Client: How does a binder grip a site where exposed leucines sit among charged loops and a polar helix? The target is a YokE-like PH domain-containing protein from Brachybacterium.

Target: MDQDRTTPAERTYFAVMSRNDEPRDIWDLNLPEKILDPQERVIDVKVGDTKSDTNPLLIATDRRVLLVKERVVRSWTVLQEAPASEVSGVDYTPTLLSGKLRVHLRDGSSITLRTRTKNQAGRFVERVRRLLAGESPD

Starting minibinder: SKKEARQLRLIRYELKQLKEVLQNAREYAQEHPDEPVSEKDKRKFYAIRRDLKIFKKALKKMNQTPKTKEVMKLNEEVMKLAEEIMKEYMPN

The predicted pose of the binder on its target:
Amino acid sequence: MDQDRTTPAERTYFAVMSRNDEPRDIWDLNLPEKILDPQERVIDVKVGDTKSDTNPLLIATDRRVLLVKERVVRSWTVLQEAPASEVSGVDYTPTLLSGKLRVHLRDGSSITLRTRTKNQAGRFVERVRRLLAGESPD
Amino acid sequence: SKKEARQLRLIRYELKQLKEVLQNAREYAQEHPDEPVSEKDKRKFYAIRRDLKIFKKALKKMNQTPKTKEVMKLNEEVMKLAEEIMKEYMPN
Repeated sequence: MDQDRTTPAERTYFAVMSRNDEPRDIWDLNLPEKILDPQERVIDVKVGDTKSDTNPLLIATDRRVLLVKERVVRSWTVLQEAPASEVSGVDYTPTLLSGKLRVHLRDGSSITLRTRTKNQAGRFVERVRRLLAGESPD
Repeated sequence: SKKEARQLRLIRYELKQLKEVLQNAREYAQEHPDEPVSEKDKRKFYAIRRDLKIFKKALKKMNQTPKTKEVMKLNEEVMKLAEEIMKEYMPN
């Protein structure tokens, strides 16, 4: 009965955003309902560089990787998406004040998020690499 | 409702992010001593300094609770770090 009110997607998203110390005032609590399958499990989320009320996010789940963008007032658009099986690698390349978090796909393309917090980006890389190796994302 | 408390939380969050960004920038600069600071990055440092001054003004207008004073101290710490990096890597 209580499962009707929270889904695996919701629970894991909240846990990840809390673990990443993202304040509830700036992130959309209802994102999983809008763009994720209820039974999908969020492995990690990395917030991209933002200068307005747009919030680019790179989301890794047990099924896929999604690059999403908040349009206007909690409306979300999936910019790029790839099944987890198509991911060949992930890395983060820092610059002086930011960096690029890249998810490499088997077809040679990549999904890229510009993000300034190196430690969180490194953690995203580690968790996705463990997922690709068939390990727990803990 | 208390808009001031929300504003204080958001300023504190941004200050913590900027502290990490600046610490990482110092590490990057030390690892790449021959890489000059680009004009784009200089503008970002100036924007950071400007934002820190804006935060300071906003914090001074708030009730001076222990929590507000804590965030003001963090703002001063981050400002000092920004100025040190700019002095060291961006001669005026």

Consultant: It has to cover greasy surface while satisfying the polar groups nearby. Every structure and outcome here is computed, not measured.

Client: Binder N24, in helix 1, rests against target K118. What does N24G do?

Consultant: It scores above the start and becomes the working design. Glycine only grazes K118, and binder E27 loses its salt bridge there, but binder E20 gains a hydrogen bond to target Q120. Removing the side chain may let the helix settle differently.

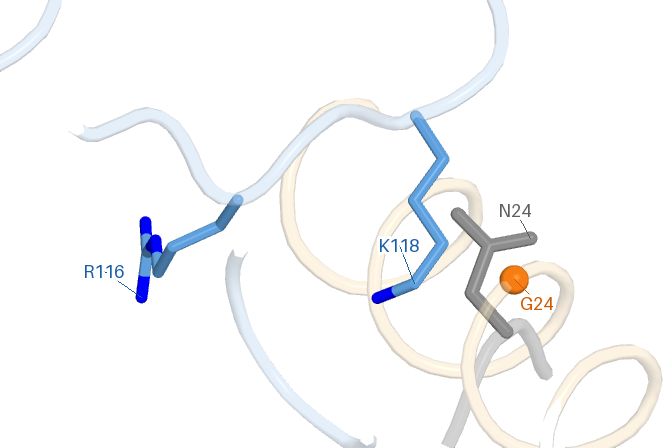
N24G beside target R116 and K118, with the old side chain gray, the new residue orange and the target blue. Each close-up shows one of several predicted models, with close polar atoms joined by dashes; a bond that most other predictions lack is treated as absent in the text.

Client: And V21D, where the helix 1 valine touches target R116?

Consultant: A far poorer predicted binder, with no reliable placement. Despite the nearby arginine, partly burying a carboxylate probably costs too much.

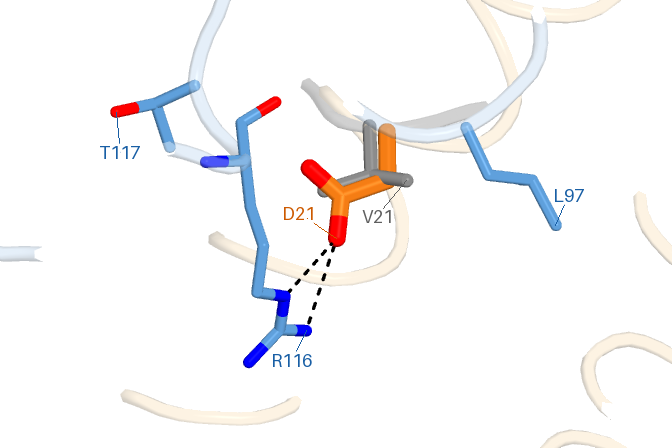
V21D with target L97, R116 and T117.

Client: Binder R6, early in helix 1, forms a salt bridge with target D25. How about R6K?

Consultant: It scores level with the working design, so arginine stays. Lysine makes no lasting contact, suggesting this bridge contributes little.

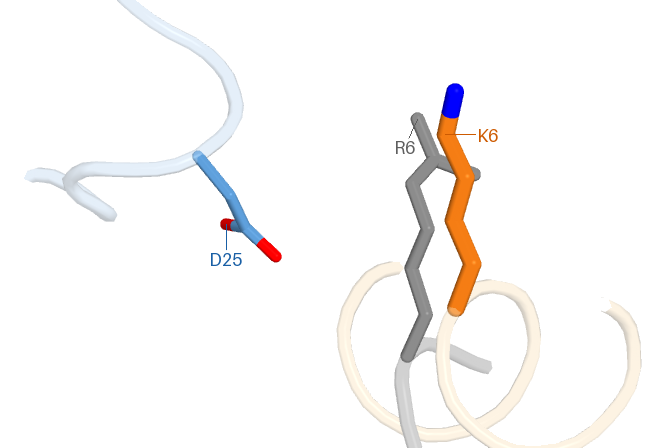
R6K with target D25.

Client: In helix 1, L10 touches target I26, while Y13 lies against target E22, P23 and I26, hydrogen-bonding to E22. What of L10Y+Y13F?

Consultant: Essentially unchanged, and not adopted. The new tyrosine finds no steady partner, phenylalanine covers target D21, E22 and P23, and binder E14 loses its bridge to target R116. The original hydroxyl looks dispensable, though the substitutions could offset each other.

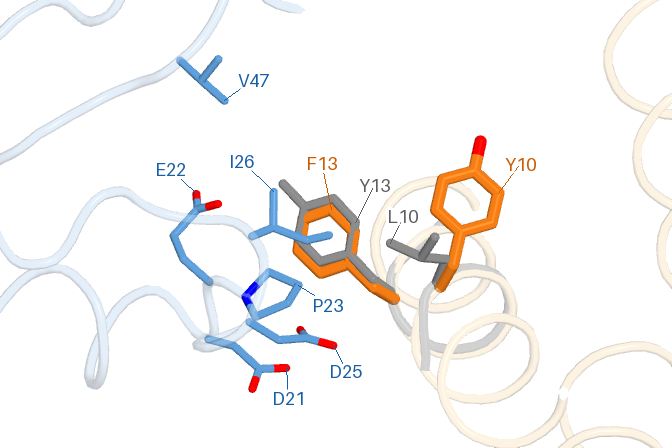
L10Y+Y13F with target D21, E22, P23 and I26.

Client: Binder Q17, midway along helix 1, brushes target T117 and Q120. And Q17E?

Consultant: The candidate scores about the same, so glutamine remains. Glutamate meets T117 and pairs with target R116, but that salt bridge may only repay the cost of shedding water.

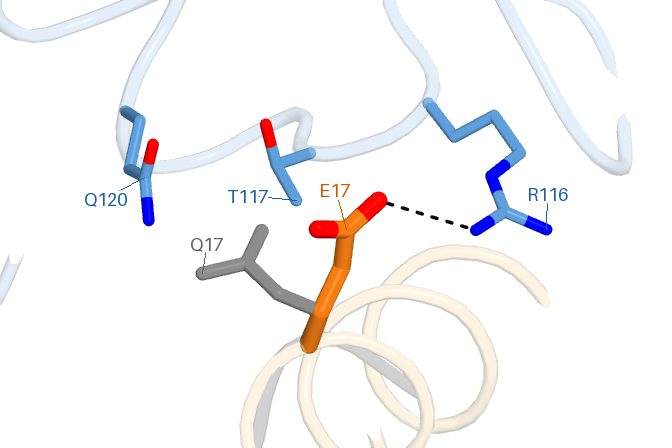
Q17E with target R116, T117 and Q120.

Client: In helix 2, D41 lies against target L96 and L97. What happens with D41I?

Consultant: It falls far below the working design. No dependable complex emerges. Although isoleucine generally suits leucines, its branched shape may fit badly here, or the position may need polarity.

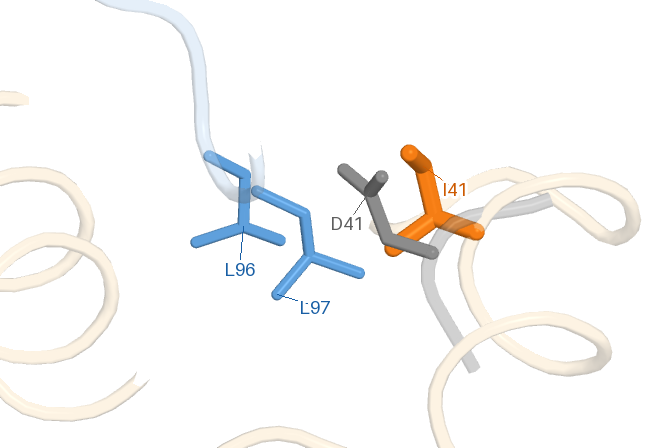
D41I with target L96 and L97.

Client: What about L10A+Y28W? Binder L10 touches target I26, and Y28, late in helix 1, meets target P94, T95, L96 and K118.

Consultant: That is a poorer predicted binder. Tryptophan keeps the loop contacts and hydrogen-bonds to the P94 backbone, but leaves K118. Alanine loses I26, as does binder Y13, and binder E20 loses packing against target Q120. These losses may outweigh the new bond, though neither substitution is isolated.

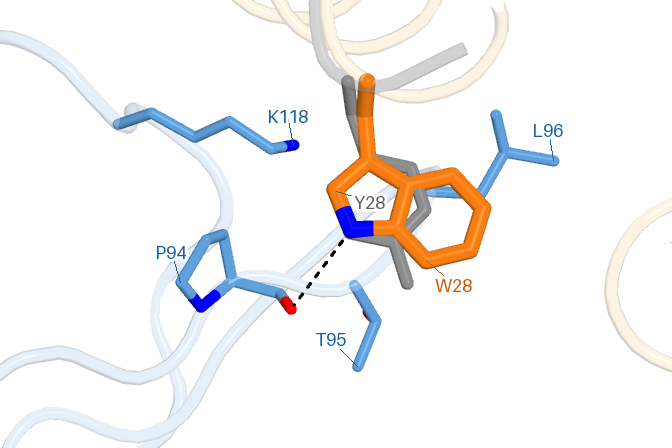
Y28W with target P94, T95, L96 and K118.

Client: Binder E20, in helix 1, touches target T117 and hydrogen-bonds to the backbone of target N119 and Q120, plus the Q120 side chain. How does E20D fare?

Consultant: It scores above the working design and replaces it, retaining N24G. Aspartate nestles against T117 and N119 and bonds to the backbone of target K118, N119 and Q120. Binder V21 gains contact with T117, while Y13 loses target I26. The shorter carboxylate probably caps the start of the target helix better, where backbone NH groups lack partners and the helix dipole favors negative charge.

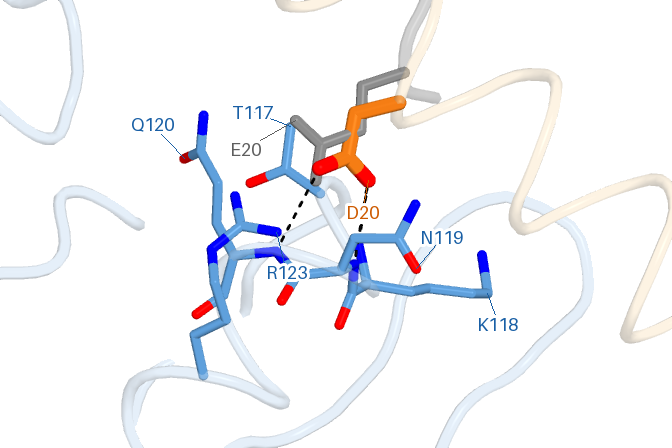
E20D with target T117, K118, N119 and Q120.

Client: Binder V21 now sits against target R116 and T117. What about V21W?

Consultant: This candidate scores far below the working design and has no convincing docked position. The indole is probably too large for the space valine fills.

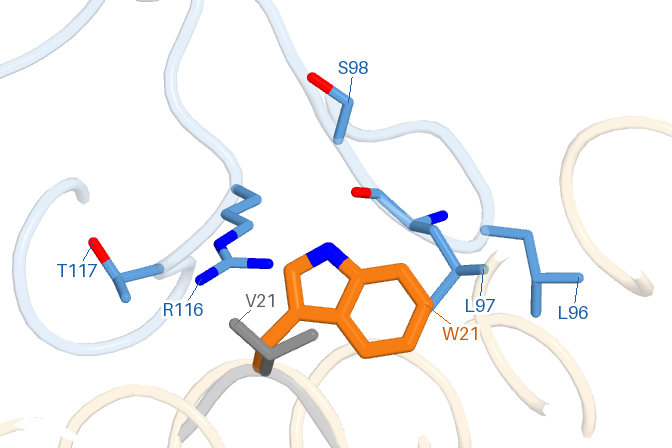
V21W overlaid on the earlier pose, with target L97, R116 and T117.

Client: Binder Y13 covers target D21, E22 and P23, hydrogen-bonding to E22. And Y13R?

Consultant: Roughly a tie, so tyrosine stays. Arginine forms a salt bridge with E22 and touches target P23 and I26, while binder R6 loses packing on target D25 and binder Q17 loses a hydrogen bond to target Q120. This acidic loop seems to accept varied partners.

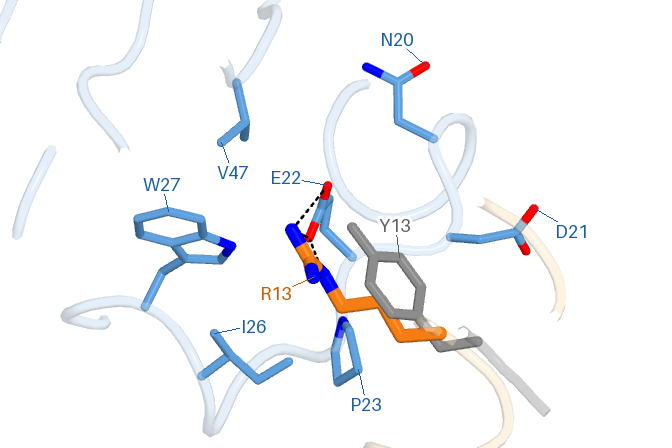
Y13R with target D21, E22, P23 and I26.

Client: Binder D20 caps the target helix, and A25, further along helix 1, touches target L96. What does D20T+A25T give?

Consultant: A much poorer predicted binder, without a trustworthy pose. Threonine lacks the cap's charge at 20 and might crowd L96 at 25. Either could be responsible.

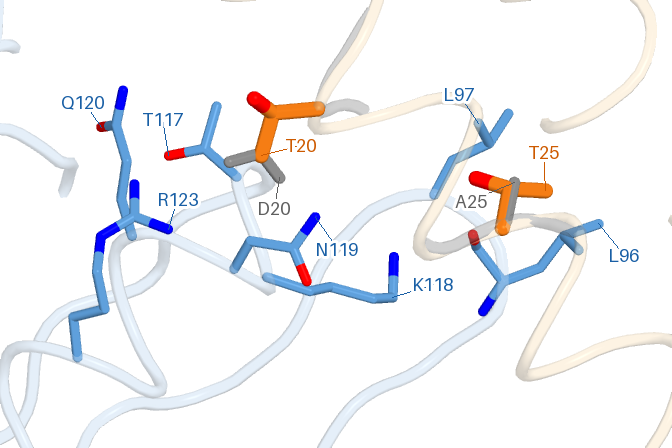
D20T+A25T overlaid on the earlier pose, with target L96 and T117 through Q120.

Client: How about D41N+I54K? In helix 2, D41 contacts target L96 and L97, while I54 has no consistent target contact.

Consultant: The pair makes a better predicted binder, and both enter the working design. Asparagine touches the same leucines, and lysine finds no steady target partner, so contacts don't explain the gain. Removing charge beside the leucines may help, but the credit cannot be divided.

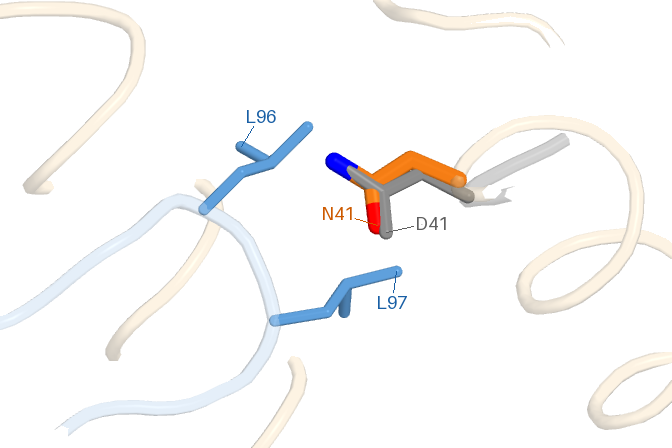
D41N with target L96 and L97.

Client: Also in helix 2, K44 leans on target L97, and F45 on target L96 and L97. What of K44N+F45Y?

Consultant: It lands far below the working design. Both new residues touch L97, but position 45 loses L96. The added hydroxyl may suit this greasy patch poorly, although replacing lysine could also matter.

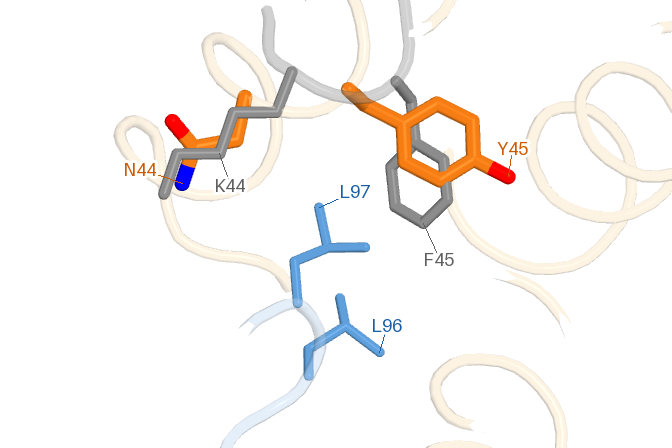
K44N+F45Y with target L96 and L97.

Client: And D20F, replacing the aspartate bonded to the backbone of target K118 through Q120?

Consultant: Predicted binding is far poorer. Phenylalanine retains only the contact with target T117, since its ring cannot accept those hydrogen bonds. Binder R6 loses its bridge to target D25, and Y13 leaves target D21 and E22, suggesting that the cap helps position the whole binder helix.

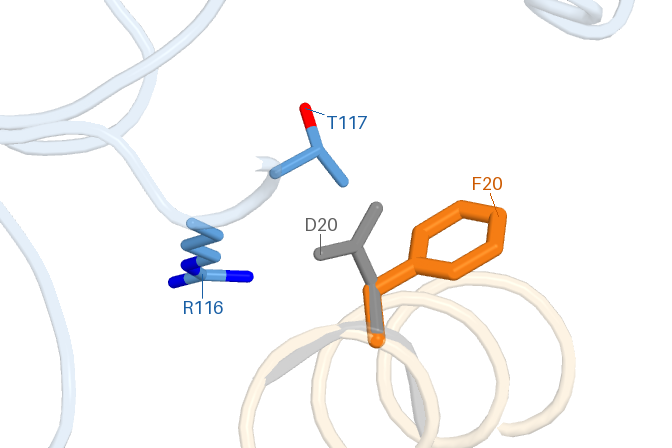
D20F with target R116 and T117, the old binder overlaid on the new pose.

Client: What about D20N+A25K, at that same cap and the alanine against target L96?

Consultant: It scores far below the working design, and its placement is uncertain. Asparagine keeps aspartate's size without its charge, while lysine brings bulk and charge toward the leucine. Either or both may hurt.

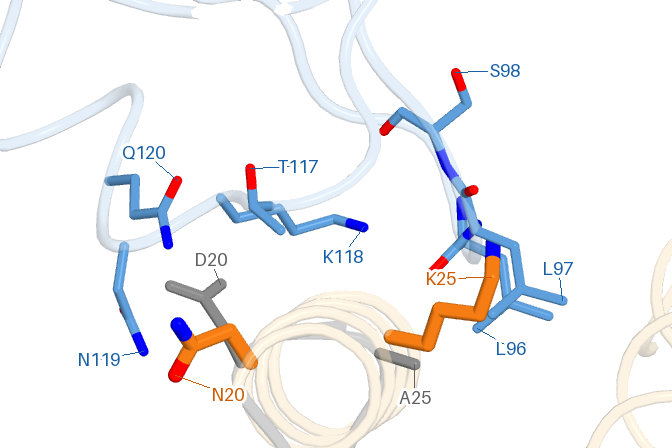
D20N+A25K overlaid on the earlier pose, with target L96 and T117 through Q120.

Client: Binder R6 pairs with target D25, and D20 holds the target helix backbone. How does R6K+D20E compare?

Consultant: It is a poorer predicted binder. Lysine touches D25 without a salt bridge, glutamate reaches the target Q120 side chain but misses the K118 backbone, and binder V21 loses target T117. Since R6K alone is neutral in an earlier candidate, glutamate's extra length is the likelier cause.

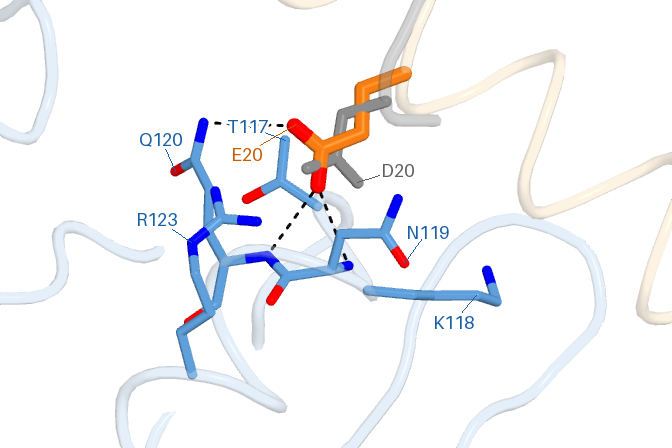
D20E with target T117, K118, N119 and Q120.

Client: And F45A, where the binder's ring spans target L96 and L97?

Consultant: That candidate scores far below the working design. Alanine scarcely reaches L97, and binder Q17 and V21 lose target Q120 and T117 respectively. Binder E27 regains its bridge to target K118, but that apparently cannot replace the ring's hydrophobic cover.

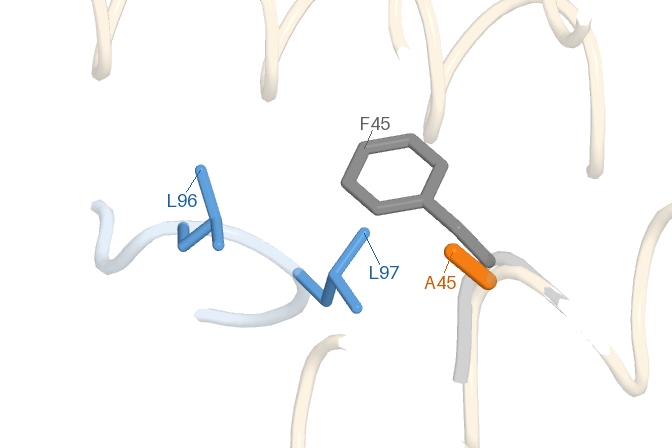
F45A with target L96 and L97.

Client: In the working design, Q17 hydrogen-bonds to target Q120. What does Q17T do?

Consultant: It gives a far poorer predicted binder. Threonine loses that bond and merely skims target R116 and T117, while binder V21 loses T117. Because glutamate is tolerated here, threonine's short reach or helix-unfriendly branching is a likelier problem than the missing amide.

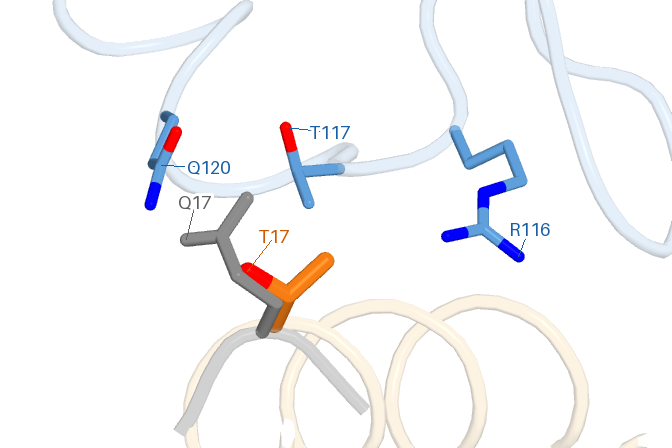
Q17T with target R116, T117 and Q120.

Client: Which design comes out best overall?

Consultant: The one carrying N24G+E20D+D41N+I54K, which scores far above the start and has a confidently predicted interface.

Final design: SKKEARQLRLIRYELKQLKDVLQGAREYAQEHPDEPVSEKNKRKFYAIRRDLKKFKKALKKMNQTPKTKEVMKLNEEVMKLAEEIMKEYMPN

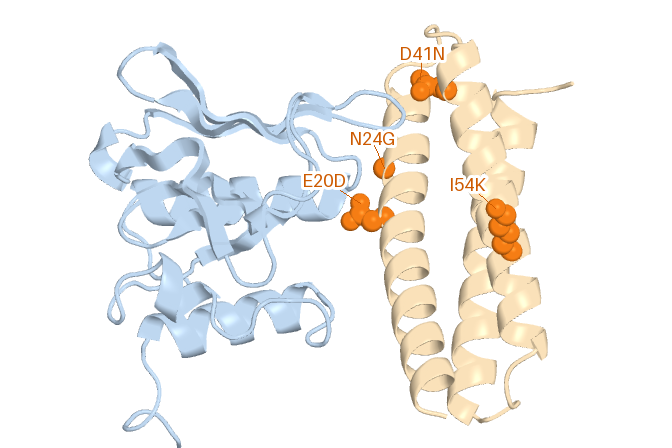
The final complex, with the target pale blue, the binder pale orange and side chains that differ from the start as orange spheres.

Client: So what does this target want from a binder?

Consultant: The predictions favor a helix cap combined with hydrophobic cover. Aspartate at binder position 20 meets the backbone of target K118 through Q120, supported by a long polar side chain at 17, compact valine at 21 and glycine at 24. Phenylalanine at binder position 45 covers target L96 and L97, alongside binder A25, Y28, N41 and K44, although support for those neighbors, and for K54, comes only from paired substitutions.

Binder positions 6 and 13, facing the acidic loop, appear more forgiving, and an added salt bridge is no guarantee of improvement. The predictions disfavor a longer or aromatic side chain at 20, aspartate or great bulk at 21, threonine at 17, isoleucine at 41 and removal of the ring at 45.